# A nanobody against a UrcA family protein

The surface this nanobody covers is mostly helical, with nonpolar side chains lying among polar and charged ones and a loop along one part. It belongs to a UrcA family protein from a Deltaproteobacteria bacterium.

Target sequence: MLRTGSRLIVIGLGLGLAVGACKRDPAAAPPCGAVGSKLLVIARNNLDGGKAQHDDTTRRAVLAQLPAMRDALVHACEDTRWSEGVRRCMVAAVDHSAFEACRAQLTDAQRQALERRGSGSR

Starting nanobody: QVQLQESGGGLEQAGDSLRLSCAASGLTSSRGDMGWFRQAPGKEREFVAYIMSFLSTTYYTNSVKGRFTISRDNAKNTVYLQMNSLKPEDTAVYYCARQGRPTYGFGPSDMDYWGQGTQVTVSS

Predicted complex (target, then binder):
Amino acid sequence: MLRTGSRLIVIGLGLGLAVGACKRDPAAAPPCGAVGSKLLVIARNNLDGGKAQHDDTTRRAVLAQLPAMRDALVHACEDTRWSEGVRRCMVAAVDHSAFEACRAQLTDAQRQALERRGSGSR
Amino acid sequence: QVQLQESGGGLEQAGDSLRLSCAASGLTSSRGDMGWFRQAPGKEREFVAYIMSFLSTTYYTNSVKGRFTISRDNAKNTVYLQMNSLKPEDTAVYYCARQGRPTYGFGPSDMDYWGQGTQVTVSS
């Protein structure tokens, strides 16, 4: 015998809707934050998987810059409102070449804004 | 076939400025990171400045920070090195280099294509 949905079902339904918000619709476009997280994964895999191929000094320089690169990417994505198609393309990328190819879907203005945010000198 | 051609080298006095250019031709795409390297007599080729193609993020070796600036003109497939406050220790052959496939490393061994070099000589 089940009591009112308020006791179980409302929490369950509220959890269902909150679970929907927590789980996110799998078809929903990824947020700009997920694009930034993907950059970090790809960059770390490239640098870690290819350590013998990279100078230790340049590897360290890139690793130190990754948080700033991620932030520049996320802010560009948010500020110039990258389309769902671009965001899905980037999150689905399996390597840097696939990730970079997704920028072909950006407008010239969006690419320019991305480059300005990423052009910080060290 | 990708070809890189440096230009703009020459003889300068300490404190002068000089701008190097690297024109790329034969590209099948505008992707790939580019950089400047230099080799002084009797020394190994060393990283000077680098620009990543994706975010235009720039990197500099410590001895040139604040004096040298790398920039890129994608429409012309050209990379520049603005060299200000030149010092005698900047004397070297300067090479432009490019990656064919994107990577995050930018040491000499990470470059796929090299120019022939342009001499920069800085007298005191």

Numbering runs sequentially along each chain, without an antibody numbering scheme. Every structure and every shift in binding described here comes from computation, and none is confirmed by measurement. Each candidate is built on the working design, the best so far, and compared with it.

## T to G at position 57

The binder's T57, in CDR2, hydrogen-bonds to the backbone of target G118, partly through its own backbone. What replacing it with glycine is predicted to do to binding is weaken it severely. No reliable pose emerges. Glycine lacks the hydroxyl and loosens the chain, which may matter while this residue is tied to the target by hydrogen bonds.

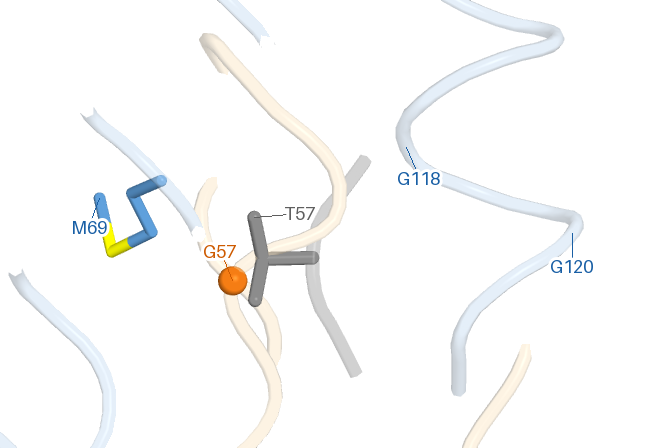
T to G at position 57 near target M69, G118 and G120, with the old side chain gray, the new one orange and target residues blue. These views use one predicted model apiece and draw its polar contacts as dashes; some don't hold up in repeat predictions, and the text doesn't count them.

## G to R at position 107

G107, in the binder's CDR3, only grazes target D55 and T58. It is through arginine here that the binder is modified, and its predicted affinity falls steeply. The complex cannot be modeled with confidence, so no contacts explain the loss. Target D55 offers an opposite charge, but that is evidently not enough in this design.

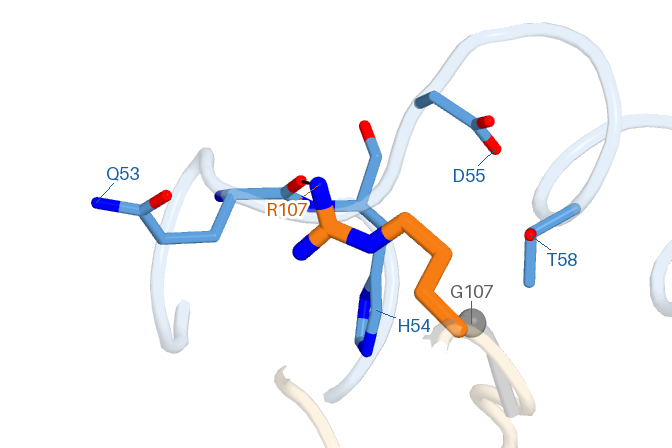
G to R at position 107, with target Q53, H54, D55 and T58.

## F to R at position 54

The binder's F54, in CDR2, rests against target L73, M90, F99, E100 and R103, with a backbone hydrogen bond to R103. What is modeled is arginine in its place, and it appears to impair binding greatly. The candidate finds no dependable pose. A charge probably fits poorly in a pocket lined by leucine, methionine and phenylalanine, especially beside the target's own arginine.

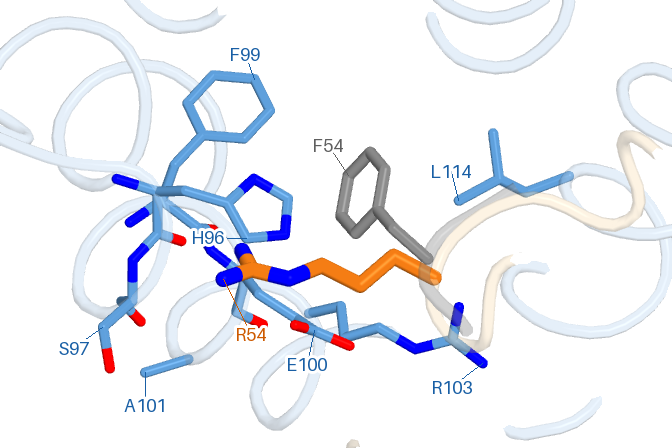
F to R at position 54, overlaid on the earlier pose, with target F99, E100, R103 and L114.

## D to G at position 110

D110, in the binder's CDR3, accepts a hydrogen bond from target H54. With glycine there, predicted binding weakens sharply, and the nanobody's placement becomes uncertain. Glycine removes the carboxylate and adds flexibility, so the cost could lie in the lost bond or in a less ordered loop.

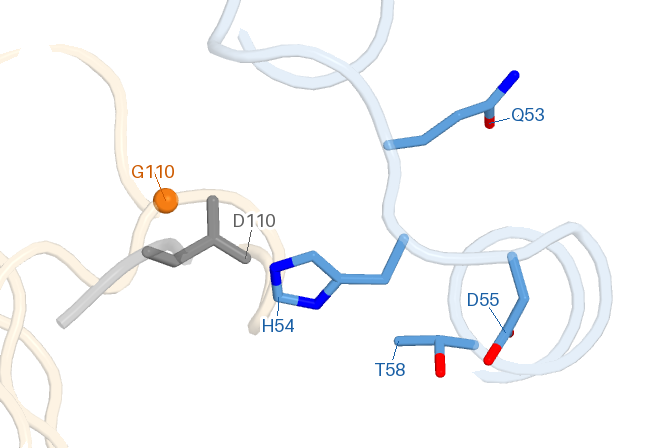
D to G at position 110, with target Q53, H54, D55 and T58.

## Y to L at position 104

The binder's Y104, in CDR3, lies against target A43, N46, L47, V62 and H96, and hydrogen-bonds to H96. The leucine variant is predicted to be a stronger binder than the working design.

L104 touches target A43, N46 and H96, and its backbone now hydrogen-bonds to N46. Binder P102 moves from target H96 to E100, while binder D33 comes near the like charge of E100. A compact nonpolar side chain may let the loop seat better, outweighing that repulsion and the ring's lost contacts. L104 is carried forward.

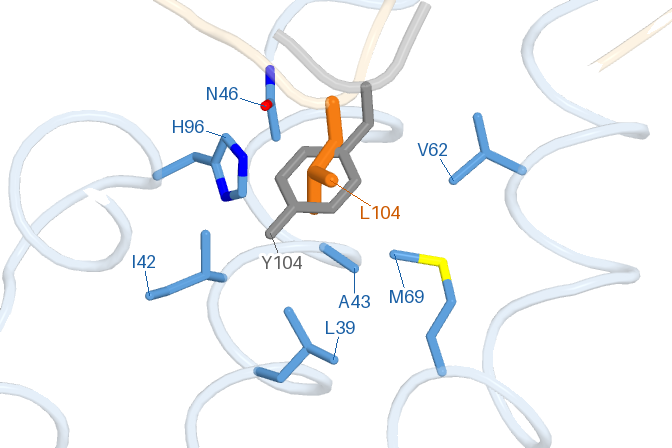
Y to L at position 104, with target A43, N46, V62 and H96.

## F to D at position 54 and T to N at position 103

Binder F54 fills its pocket, now touching target H96 too, while binder T103 in CDR3 brushes target N46 and H96. What these two replacements do to predicted binding is weaken it drastically. No credible complex results. Burying a carboxylate near target E100 is a plausible cause, although the asparagine's effect cannot be separated.

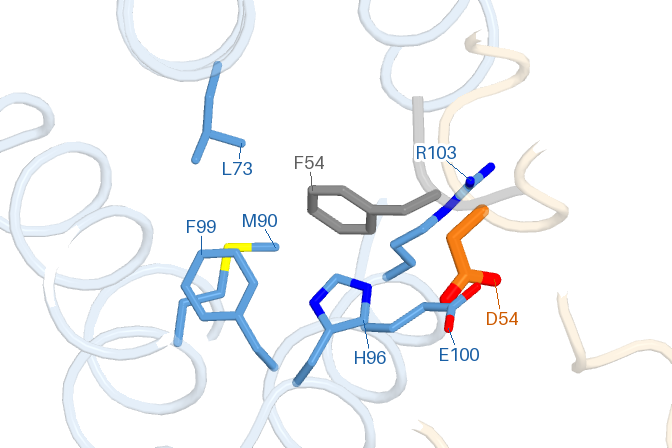
F to D at position 54, overlaid on the earlier pose, with target L73, M90, F99 and E100.

## F to P at position 54 and L to E at position 55

Next to the pocket that holds binder F54, binder L55 leans on target M69 and L114. The binder is modified through proline and glutamate together, and its expected affinity plunges. The pose is left unresolved. Proline constrains the backbone and reaches less far than phenylalanine, while glutamate brings charge to a greasy patch. Either could be responsible.

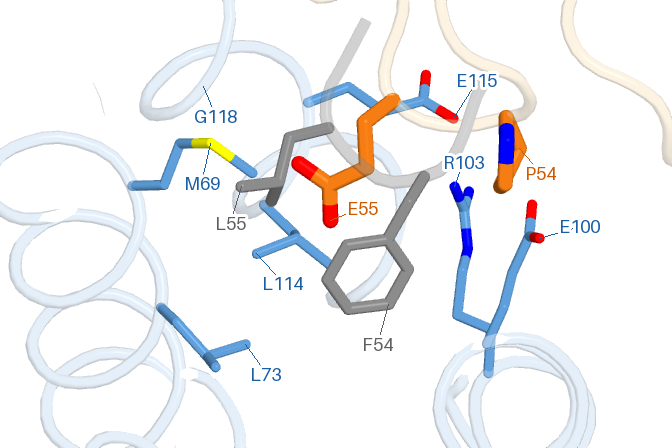
F to P at position 54 and L to E at position 55, overlaid on the earlier pose, with target M69, L73, R103 and L114.

## Y to D at position 59

The binder's Y59, in CDR2, spreads its ring over target A61, V62 and Q65. Aspartate is modeled here, and it appears to damage binding severely. No trustworthy arrangement of the chains is found. A short, charged side chain presumably cannot cover this partly nonpolar helix face as the ring does.

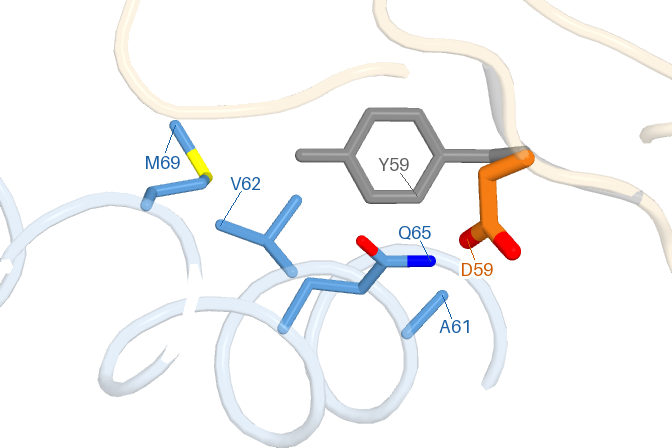
Y to D at position 59, overlaid on the earlier pose, with target A61, V62, Q65 and M69.

## F to L at position 54 and L to R at position 104

Binder F54 occupies the pocket around target L73, M90 and F99, and binder L104 meets target A43, N46 and H96. With both replaced, computed binding weakens greatly.

The nanobody shifts on the target. L54 reaches target L39 and F99, while R104 lies against target L47, without the backbone bond to N46. Binder M52 gains contact with target M69 and binder F106 bonds to target T58, but binder F47 and P102 lose packing. This candidate alone cannot show which replacement drives the shift.

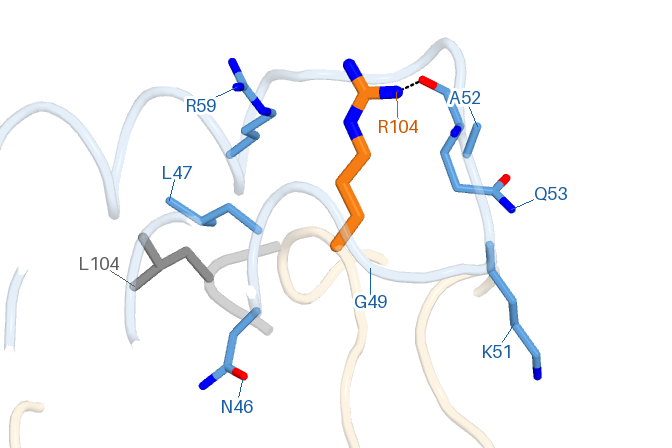
L to R at position 104, with the old binder overlaid on the new pose, near target N46, L47, K51 and A52.

## F to D at position 54 and G to Y at position 105

Binder F54 sits in its pocket, and binder G105 in CDR3 skims target N46, L47 and H54. The variant with aspartate and tyrosine is predicted to be a far weaker binder than the working design. Its docking is uncertain. Both candidates containing D54 fare badly, which casts suspicion on the buried charge, though tyrosine might also crowd CDR3.

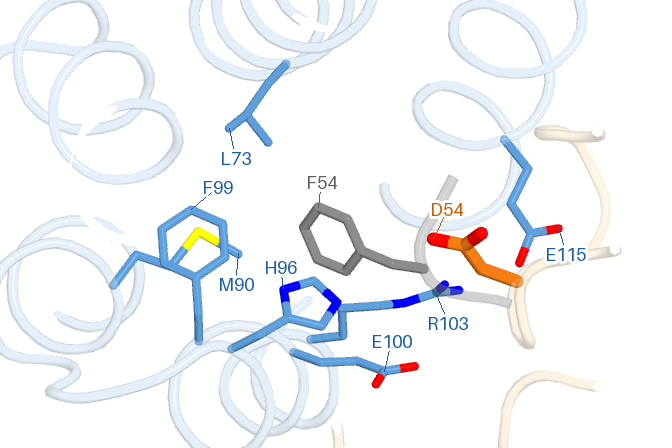
F to D at position 54, overlaid on the earlier pose, with target L73, M90, F99 and R103.

## F to L at position 54

Here the only residue replaced is binder F54, which touches target L73, M90, H96, F99, E100 and R103. What leucine does to predicted binding is leave it about as it is.

L54 loses target L73 and M90, keeps the rest, and moves its backbone hydrogen bond from R103 to E100. Binder L55 gains target G118, and binder D33 no longer sits close to target E100. Nonpolar bulk seems sufficient even without a ring. The earlier loss with L54 and R104 therefore points to the arginine, alone or in combination. The working design keeps F54.

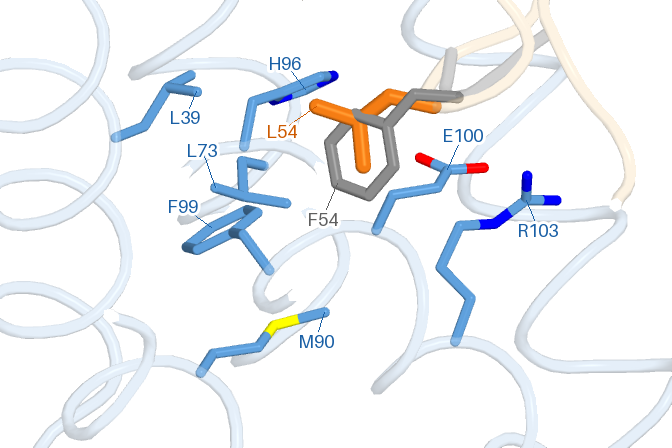
F to L at position 54, with target L73, M90, F99, E100 and R103.

## L to M at position 55

The binder's L55 contacts target M69 and L114. It is through methionine that this position is modified, and predicted affinity rises.

M55 keeps both partners and extends to target A72, L73 and G118, while binder T57 gains contact with target M69. A longer, unbranched side chain probably follows this nonpolar surface more closely. M55 joins the working design.

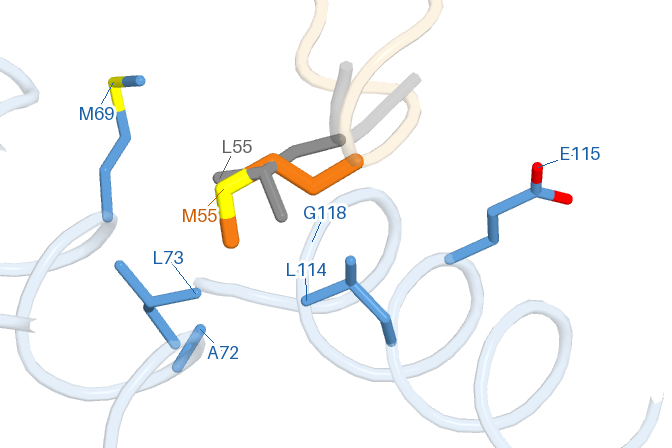
L to M at position 55, with target M69, A72, L73, L114 and G118.

## S to Q at position 53

In the working design, the binder's S53 in CDR2 has only glancing contact with target E100, R103 and E115. Glutamine is modeled in its place and appears to leave binding essentially unaffected. Q53 stays just as loosely associated with the same residues, so its extra reach seems to find no partner. Serine stays.

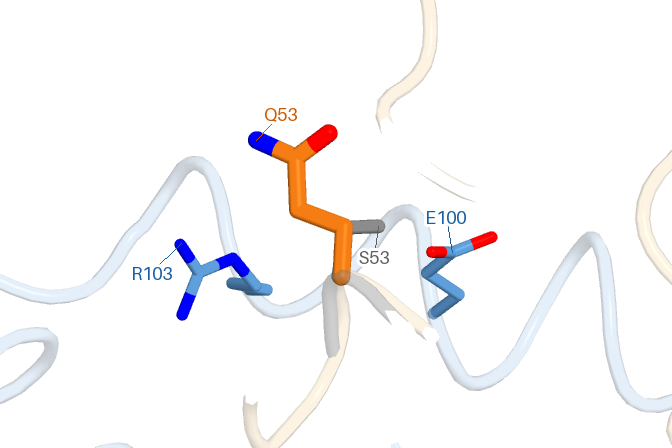
S to Q at position 53, with target E100 and R103.

## T to L at position 57

Binder T57 now rests on target M69, without its original hydrogen bonds to target G118. With leucine, predicted binding weakens.

L57 touches both M69 and G118, and binder R31 gains a salt bridge to target E100. However, binder T58 loses a backbone hydrogen bond to target Q65, and binder L104 parts from target I42. The added bulk may nudge the nanobody out of its best fit, but the contacts do not settle the cause.

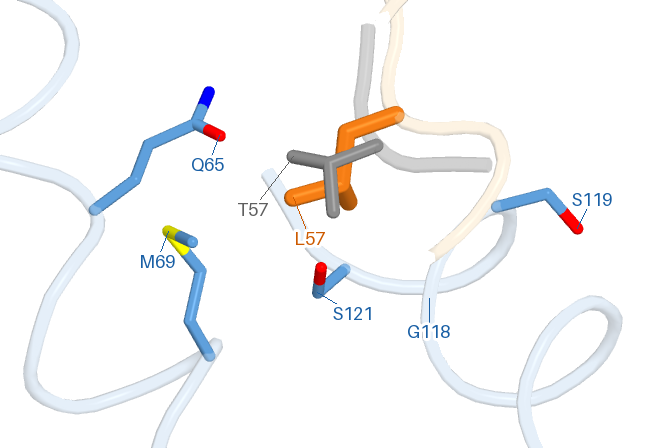
T to L at position 57, with target Q65, M69, G118 and S119.

## R to Y at position 31 and T to L at position 103

The binder's R31, in CDR1, barely reaches target E100, and its T103 only brushes target H96. The doubly replaced variant is expected to bind far more weakly than the working design.

Y31 lies against target E100 and A101, and L103 against target A43 and H96. Binder T57 regains its bonds to target G118, and binder M52 meets target M69. Yet binder F47, T58 and R101 lose their holds on target T58, Q65 and S97, respectively. Local gains may come at the expense of overall fit, and neither replacement can be singled out.

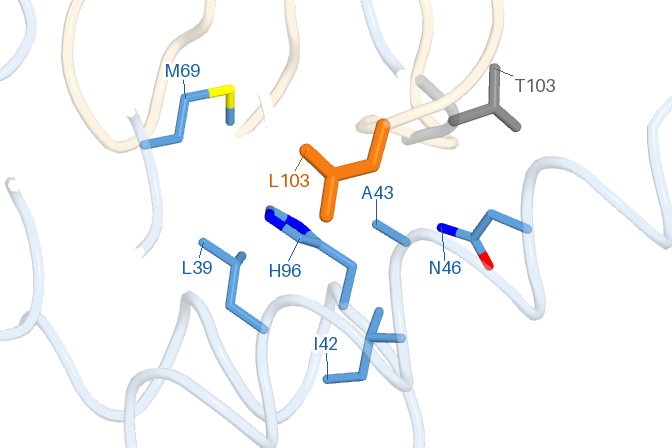
T to L at position 103, with the old binder overlaid on the new pose, near target I42, A43, N46 and H96.

## F to N at position 54

Binder F54 is now enclosed by target L73, M90, F99, E100, R103 and L114. What asparagine does to predicted binding is weaken it profoundly. No convincing pose remains. Asparagine is neutral and close in size to the tolerated leucine, which suggests that the pocket disfavors polarity even without charge.

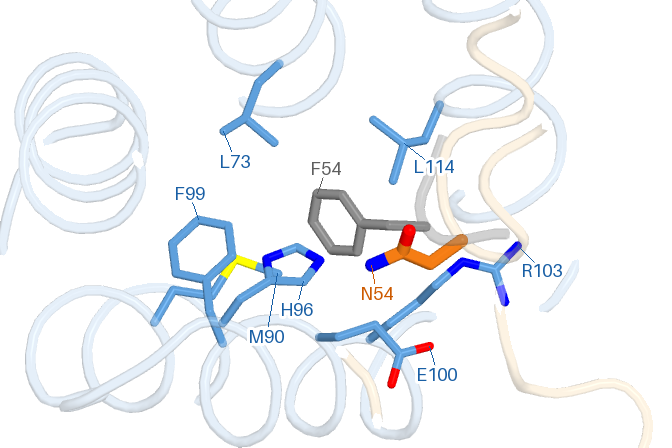
F to N at position 54, overlaid on the earlier pose, with target L73, M90, F99 and L114.

## T to G at position 57 and G to R at position 107

Binder T57 rests on target M69, and binder G107 lightly touches target D55 and T58. The binder is modified at both positions, and its predicted affinity rises.

R107 lies along target A52 and H54 and hydrogen-bonds to the backbone of A52. G57 scarcely touches target M69 and G118, while binder M52 and Y59 close onto M69, with Y59 also reaching target L66. Binder S56, T58 and Y59 give up contacts with target E115, Q65 and A61, respectively.

Each replacement alone was strongly unfavorable in the starting design. They may complement each other, or depend on L104 and M55. Threonine had already lost its bonds to target G118, perhaps making it easier to spare. Neither replacement can take the credit alone, and both are carried forward.

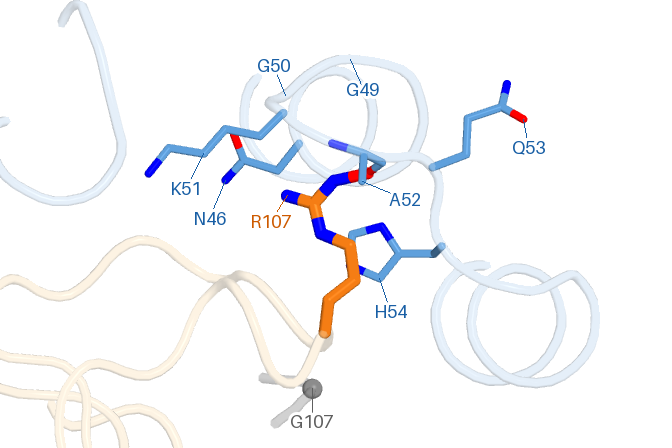
G to R at position 107, with target K51, A52, Q53 and H54.

## L to N at position 104

Binder L104 sits against target A43 and H96, with its backbone bonded to target N46. Asparagine is modeled here, and it appears to impair binding heavily. The complex has no reliable pose. Asparagine could in principle make the same backbone bond, so the loss likely reflects the need for a nonpolar side chain.

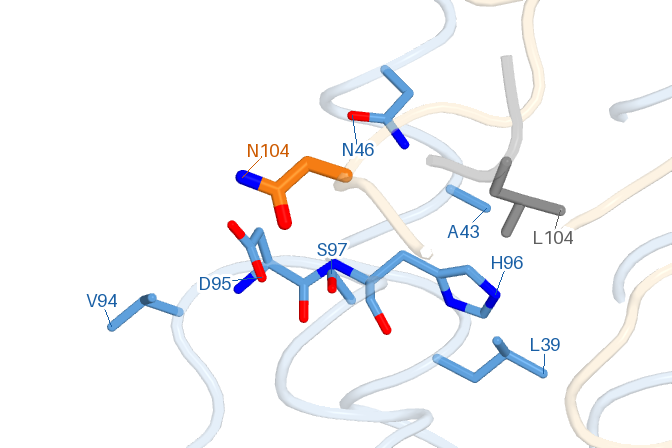
L to N at position 104, overlaid on the earlier pose, with target L39, A43, N46 and H96.

## The design with M55, G57, L104 and R107

The best design combines L to M at position 55, T to G at position 57, Y to L at position 104 and G to R at position 107. Its interface is confidently modeled, and its predicted binding is far stronger than that of the starting nanobody.

Final sequence: QVQLQESGGGLEQAGDSLRLSCAASGLTSSRGDMGWFRQAPGKEREFVAYIMSFMSGTYYTNSVKGRFTISRDNAKNTVYLQMNSLKPEDTAVYYCARQGRPTLGFRPSDMDYWGQGTQVTVSS

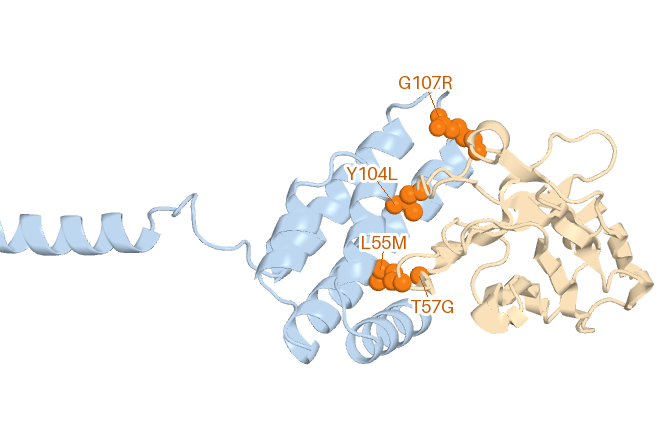
The final complex, with the target pale blue, the binder pale orange and side chains that differ from the start as orange spheres.

## What the target wants from a binder

The predictions favor a nonpolar core in CDR2. Binder position 54 needs phenylalanine or leucine in the pocket around target F99, position 55 suits methionine reaching across target M69, L73 and L114, and position 59 does well with tyrosine over target V62 and Q65. In CDR3, they favor leucine at position 104 against target A43 and H96, with its backbone bonded to target N46.

Polar contacts surround this core in the final model. Binder R31 and R101 form salt bridges with target E100 and D95, and binder F106 and R107 hold the target loop at A52 and H54. R107 is favored only together with G57, in a design already carrying M55 and L104.

The predictions argue against polar or charged side chains at binder positions 54 and 104, aspartate at 59, leucine at 57 and, at least in the starting design, glycine at 110. They favor judging each replacement within the whole interface, since added local contact can accompany a poorer fit, and replacements that are unfavorable separately in one design can help together in another.